# Editing a nanobody against PqqA binding protein

Target, the PqqA binding protein of Pseudomonas entomophila: MSFDRQQVPAWRPGYRFQYEPAQKGHVLLYPEGMIKLNDSAGLIGGLIDGQRSVAAIIDELQQQFPGVPEVADDIEQFMEVARAEHWITLA

Starting nanobody: EVQLVESGGGLVQPGGSLTLSCAASGFTISKLTMAWYRQAPGKKRELVAGILPNMFEAYMDSVKGRFTISRDNAKNSVYLQMNSLRAEDTAVYYCATDIGGSPSVSESKLDLWGQGTLVTVSS

A model of the two together, with the target as the first chain:
């Protein structure tokens, strides 16, 4: 799927991204429940700030993981899931 | 020809444990979002837990820390481990997915549902 990388993700109101020691990982907390993210999803989620575009997130993680060619695809998959699940807005 | 079949329901005492299974036939679940829903008498059906492999596990607040969703690709099955059961967990439990591969656990996006398995938590 083609993705517009100029879009800027932001957490929807009511979602709180945080590290949770009891889960040994990152979670999204919202009034009705909890989403436990795997390690890759947690790294991507940590860069969502309502100002950084998807392209900027890709660039930053590619610099952190220069030997991993699938980083961009993983980030776009995360954004598609997060949009479909209504965790984020994309502007 | 495609179906989901839940099993493992039954009568259990408060504080007990139960494992529900959901076996898929006619299609492969390894890359699909799978969800457990439950419906108590007189109540709307509600999400209990969902899983998207290599991405996330979702849990409703009242079951976090007590229930765990998992998947076994070799058996083409998904499971719900239920610990520290309470009377409020009494319900028919349904397994569901979207055959088309939507990554959503939302009820309106899930197009294939099992028949359900009854869990009764009573002393």
């Amino acid at each position: 799927m083609s993705f517009d990388r100029q879009q800027v993700p932001a957490w929807r109101p009511g979602y709180r991204f945080q590290y949770e020691p009891a889960q040994k990982g990152h979670v999204l907390l919202y009034p009705e429940g909890m989403i436990k993210l795997n390690d890759s999803a947690g790294l991507i989620g940590g860069l969502i700030d309502g100002q950084r575009s998807v392209a900027a997130i890709i660039d930053e993680l590619q610099q952190q993981f220069p030997g991993v060619p699938e980083v961009a695809d993983d980030i776009e998959q995360f954004m598609e899931v997060a949009r479909a699940e209504h965790w984020i807005t994309l502007a | 020809e495609v179906q989901l079949v839940e099993s493992g329901g039954g009568l259990v005492q408060p504080g007990g444990s139960l494992t529900l299974s959901c076996a898929a036939s006619g299609f492969t679940i390894s890359k699909l979002t799978m969800a457990w829903y439950r419906q108590a008498p007189g109540k709307k059906r509600e999400l209990v837990a969902g899983i998207l492999p290599n991405m996330f596990e979702a849990y409703m607040d009242s079951v976090k820390g007590r229930f765990t969703i998992s998947r076994d690709n070799a058996k083409n099955s998904v499971y719900l481990q239920m610990n520290s059961l309470r009377a409020e967990d009494t319900a028919v439990y349904y397994c569901a997915t979207d055959i088309g591969g939507s990554p959503s656990v939302s009820e309106s996006k899930l197009d294939l549902w099992g028949q359900g398995t009854l869990v009764t938590v009573s002393s």

Numbering is sequential along each chain, with no antibody scheme. Every structure and binding verdict here comes from computation, not experiment.

The site combines a target strand and a helix face. Binder Met55, Glu57, Tyr59 and Asp61 pair backbone to backbone with target Asn38, Lys36, Met34 and Glu32. The CDR2 side chains Leu52, Met55 and Phe56 gather around target Val81, while CDR3 reaches Glu85 further along the helix. This design is the first running best.

Step 1. E57W/S104L presumably makes the binder far inferior to the running best. Binder Glu57 pairs with the backbone of target Lys36, and binder Ser104 hydrogen bonds to target Glu85. Leucine has no hydroxyl to offer, but the variant cannot be placed reliably, so neither edit can be singled out.

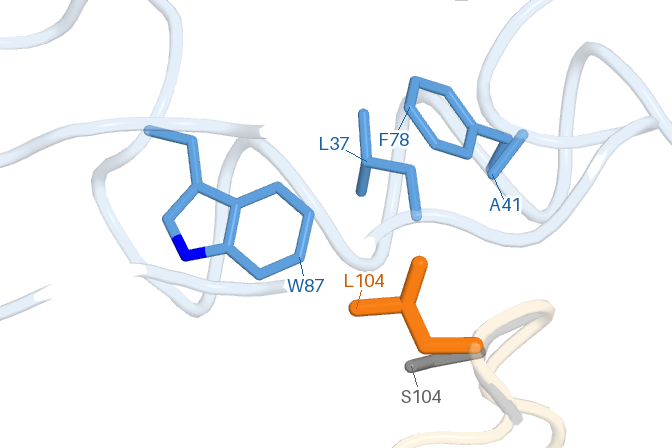
S104L near target Leu37, Ala41, Phe78 and Trp87, with the old binder laid onto the new pose (old side chain gray, new orange, target blue). These views use one predicted model apiece and draw its polar contacts as dashes; a bond that most other predictions lack is treated as absent in the text.

Step 2. N54L/V105N is predicted to be strongly affinity-reducing. The original binder residues make backbone hydrogen bonds to target Asn38 and Glu85. Such bonds could in principle survive a side-chain swap, yet no dependable binding mode emerges.

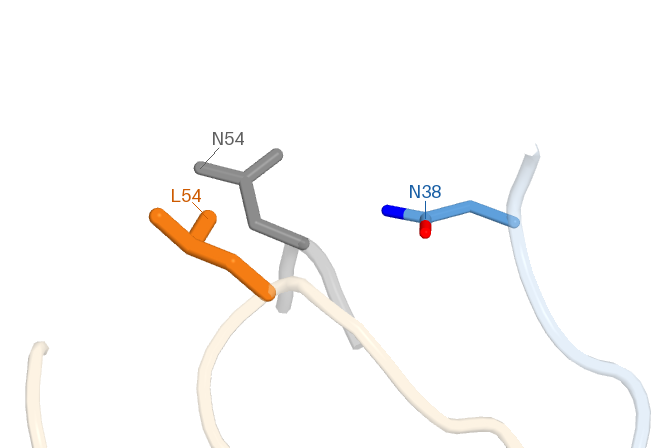
N54L beside target Asn38.

Step 3. For E57Y/Y59D, modelled binding is far weaker than that of the running best. Both binder positions pair with the target strand, at Lys36 and Met34, and the new placement is uncertain. Aspartate is a poor strand former and may loosen that pairing.

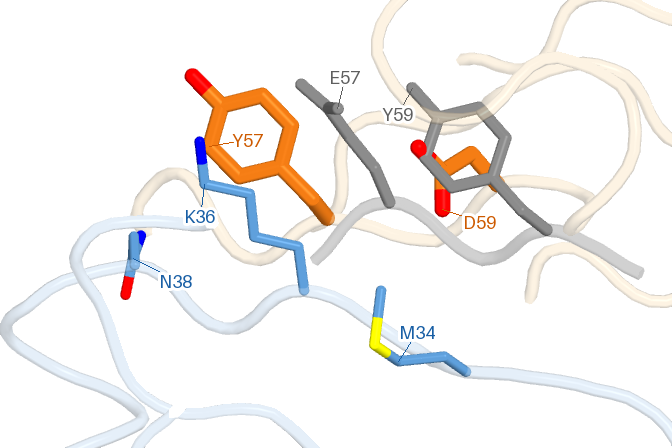
E57Y/Y59D along target Met34, Lys36 and Asn38.

Step 4. Against the running best, M55N/P103L loses heavily on predicted affinity. Binder Met55 lies against target Gln77, Phe78 and Val81, and binder Pro103 also meets Val81. No credible complex remains. A short, polar asparagine probably replaces methionine poorly, though losing the proline could matter too.

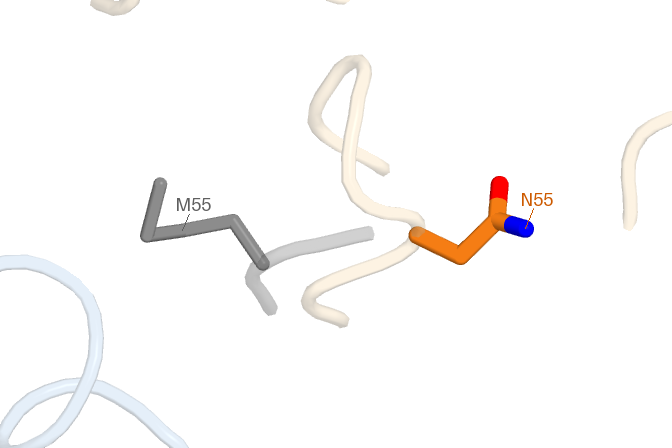
M55N, with the old binder laid onto the new pose and no target residue close enough to draw.

Step 5. The sequence containing Y59L/S104R is expected to bind much more loosely. Binder Tyr59 pairs with target Met34, and binder Ser104 bonds to target Glu85. Arginine might seem a natural partner for that glutamate, but the model finds no settled arrangement. The starting design remains the running best.

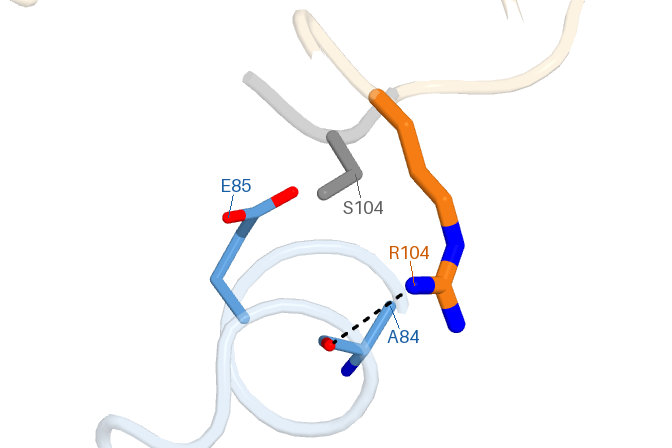
S104R near target Ala84 and Glu85.

Step 6. E107L is evaluated, and the computed call is strongly favorable, so it is carried forward. Binder Glu107 has no lasting contact, whereas Leu107 makes a backbone hydrogen bond to target Glu85. Removing a negative charge plausibly lets CDR3 settle beside that acid. Binder Ser104 gives up its backbone bond to Glu85, while binder Met55 trades target Val81 for Ala41 and Asp74, and binder Phe56 gains target Leu37.

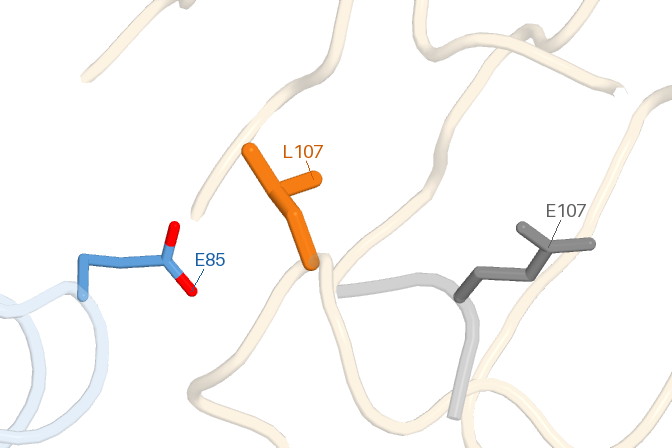
E107L beside target Glu85, with the old binder laid onto the new pose.

Step 7. N54R presumably leaves binding far inferior to the running best. Binder Arg54 keeps the backbone bond to target Asn38 and adds a salt bridge to Asp74. However, binder Met55 loses target Ala41 and Asp74, and binder Leu52 slides from target Val81 to Gln77. The ion pair seems not to repay the disturbed packing.

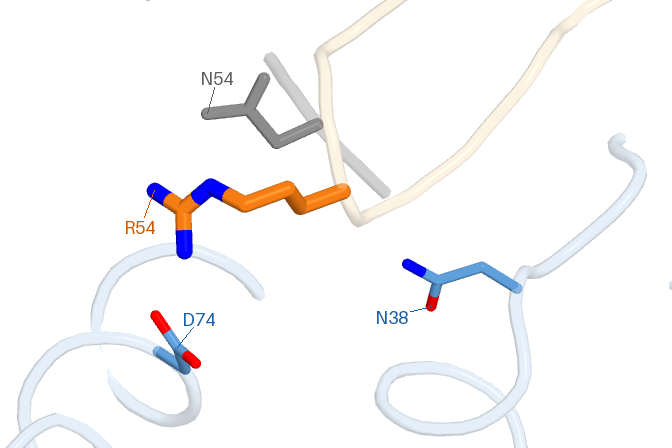
N54R with target Asn38 and Asp74.

Step 8. V105A is predicted to be roughly affinity-neutral and is not kept. In the running best, binder Val105 rests on target Val81, whereas alanine only grazes Val81 and Glu85. The valine's bulk therefore appears dispensable.

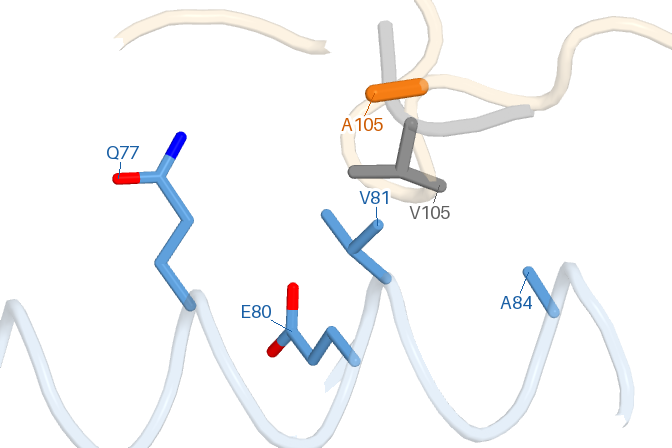
V105A facing target Gln77, Glu80, Val81 and Ala84.

Step 9. For I99T, modelled binding is on par with the running best. Neither side chain holds a target contact. Binder Pro53 gains target Gln77, and binder Met55 gains target Asn38 and Ile44, without evident benefit, so Ile99 stays.

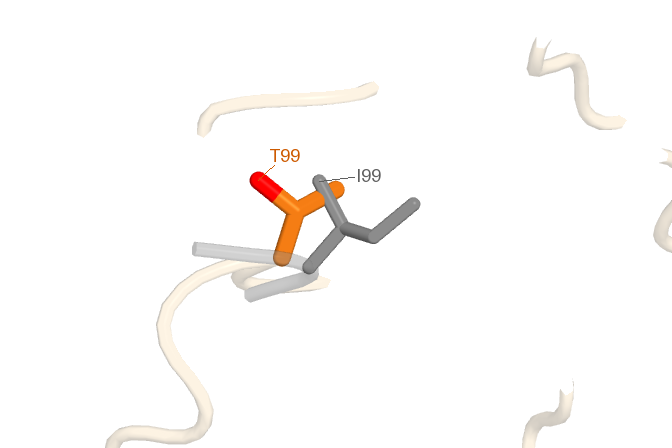
I99T, with no target residue near enough to draw.

Step 10. Against the running best, V105T loses badly on predicted affinity. Threonine gives up valine's contact with target Val81 and only brushes Glu85. Binder Met55 shifts from target Ala41 and Asp74 to Val81, and binder Phe56 loses target Phe78, although CDR3 gains other helix contacts. Since alanine is tolerated, polarity here is a likelier culprit than lost packing.

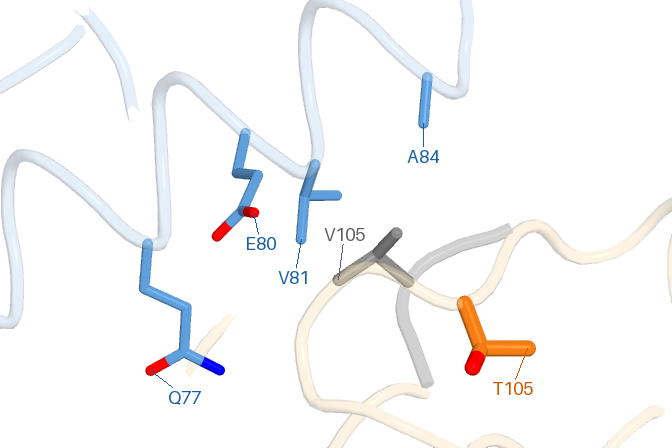
V105T facing target Gln77, Glu80, Val81 and Ala84.

Step 11. The sequence containing S106P is expected to bind more tightly and becomes the running best. Binder Ser106 hydrogen bonds to target Glu85, while proline merely skims Ala84 and Glu85. The contacts do not explain the gain; proline may stiffen CDR3 in a useful shape.

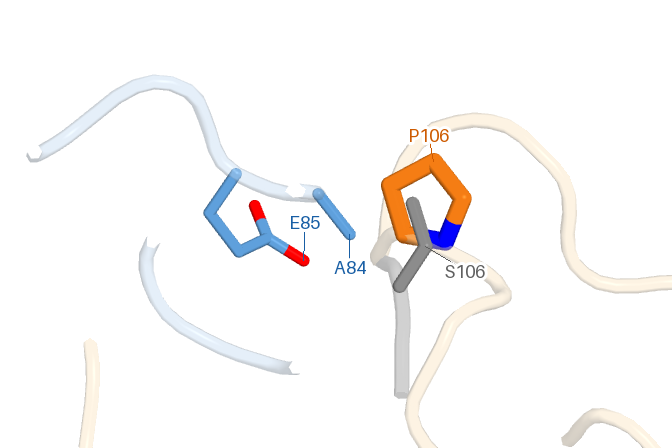
S106P beside target Ala84 and Glu85.

Step 12. For L52W/F56I, the computed call is strongly unfavorable. Binder Trp52 keeps leucine's contacts with target Val81, Glu85 and Trp87. Binder Ile56 retains target Leu37 and Phe78 and adds Ala41, but loses Ile35, Val81 and Trp87, and binder Met55 loses its backbone bond to target Asn38. Isoleucine probably cannot span strand and helix as the ring does, though tryptophan may share the blame.

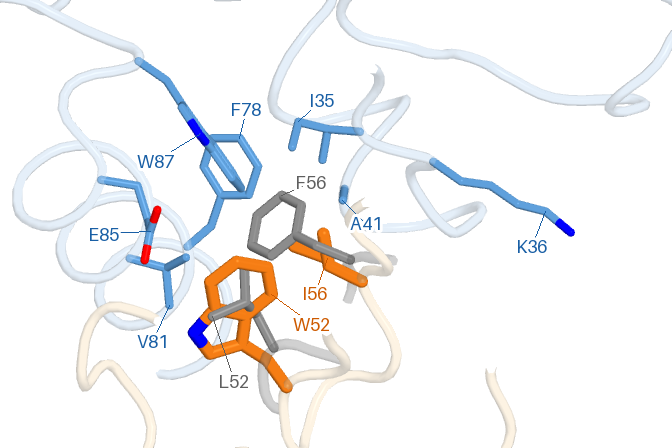
L52W/F56I among target Ile35, Ala41, Phe78, Val81, Glu85 and Trp87.

Step 13. M55Y/Y59V presumably makes the binder far inferior to the running best. Binder Met55 fits among target Ala41, Asp74 and Phe78, and both edited positions pair with the target backbone. The variant has no trustworthy placement. A rigid ring may not fit where methionine bends, but that edit is not tested alone.

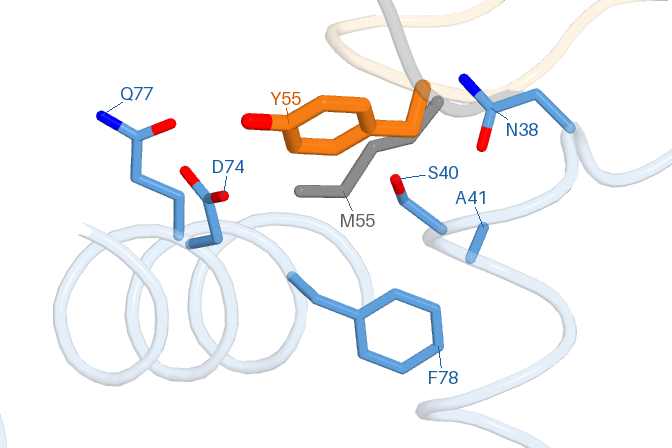
M55Y among target Asn38, Ala41, Asp74, Gln77 and Phe78.

Step 14. E57L/L107H is predicted to be sharply affinity-reducing. Binder Glu57 pairs with target Lys36, and binder Leu107 both bonds to and leans on target Glu85. With strand and helix contacts edited together and the resulting geometry uncertain, the cause stays open.

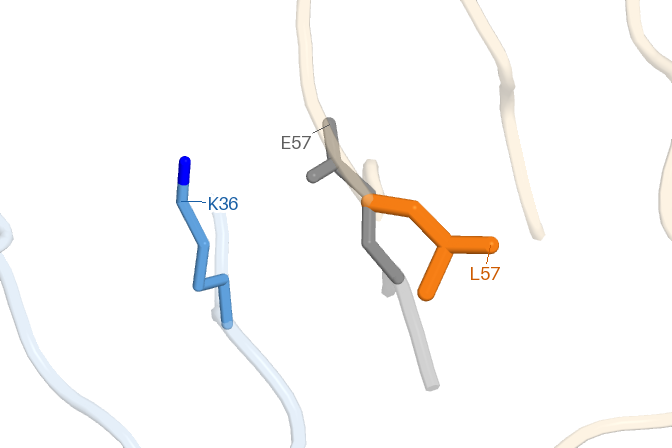
E57L beside target Lys36.

Step 15. For T33N, modelled binding is probably weaker than that of the running best, and Thr33 stays. This binder CDR1 position has no persistent target contact before or after, so the contacts offer no explanation.

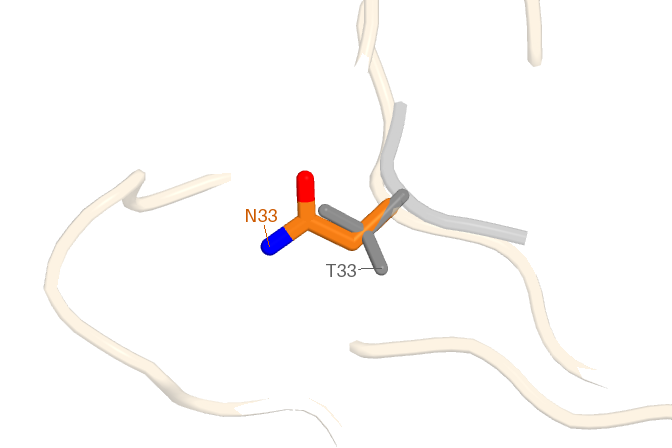
T33N, with no target residue within drawing range.

Step 16. Against the running best, F56L/L107Y loses by a wide margin on predicted affinity. Binder Phe56 touches target Ile35, Leu37, Phe78, Val81 and Trp87, while binder Leu107 holds target Glu85. The variant finds no convincing seat. As in step 12, losing the Phe56 ring is a plausible cause, confounded by a second edit.

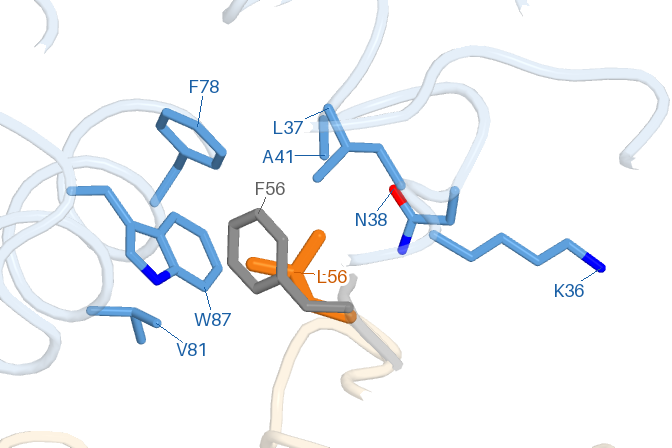
F56L among target Leu37, Ala41, Phe78, Val81 and Trp87.

Step 17. The sequence containing P106R is expected to bind far more loosely. Where proline made only glancing contact, binder Arg106 hydrogen bonds to target His86 and the Glu85 backbone. Yet binder Leu52 loses target Glu85 and Trp87, and binder Met55 swaps target Ala41 for Val81. As in step 7, new polar bonds seem to come at the expense of CDR2 packing.

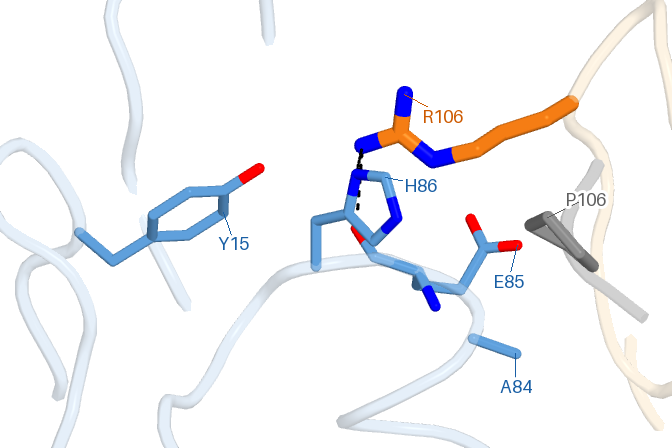
P106R near target Tyr15, Ala84, Glu85 and His86, with the old binder laid onto the new pose.

Step 18. L52Y/K109R is evaluated, and the computed call is favorable, so both edits are kept. Binder Tyr52 preserves leucine's packing against target Val81, Glu85 and Trp87 and adds a hydrogen bond to Glu85. Binder Ser104 and Pro106 gain helix contacts, while binder Asn54 loses its bond to target Asn38 and binder Leu107 its packing on Glu85. Position 109 has no stable contact either way, making tyrosine the likelier contributor, though it is not isolated.

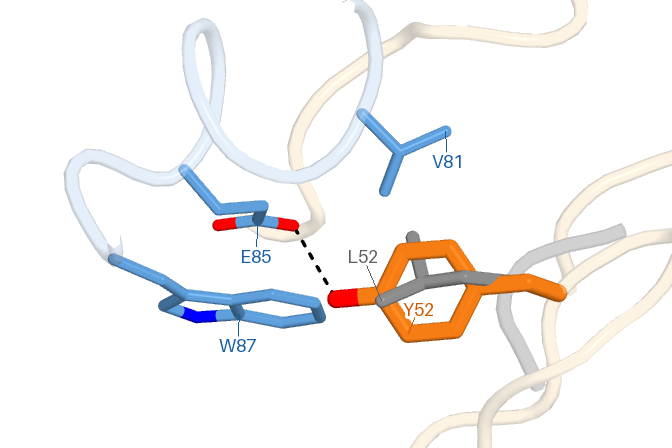
L52Y against target Val81, Glu85 and Trp87.

The best design overall carries L52Y/S106P/E107L/K109R and is predicted to bind far better than the start, with a confidently modelled interface.

Final sequence: EVQLVESGGGLVQPGGSLTLSCAASGFTISKLTMAWYRQAPGKKRELVAGIYPNMFEAYMDSVKGRFTISRDNAKNSVYLQMNSLRAEDTAVYYCATDIGGSPSVPLSRLDLWGQGTLVTVSS

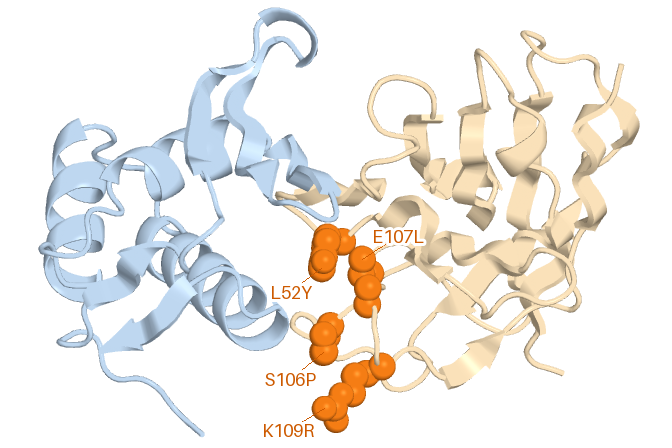
The final complex, target pale blue and binder pale orange, with side chains that differ from the start as orange spheres.

The predictions favor a binder whose positions 55, 57, 59 and 61 keep their backbone pairing with the target from Glu32 to Asn38. They favor a flexible methionine at 55, reaching target Ala41, Asp74 and Phe78, and a phenylalanine at 56 bridging strand and helix. Every variant altering 55, 56, 57 or 59 fares far worse, although each carries two edits. At binder 52, tyrosine appears to suit the patch of target Val81, Glu85 and Trp87, offering both a ring and a hydrogen bond.

In CDR3, near target Glu85, the predictions favor uncharged leucine over glutamate at 107, proline at 106, and a small nonpolar residue at 105. They disfavor polar side chains at 105, and arginines at 54 or 106, whose added bonds come with displaced packing at binder positions 52 and 55.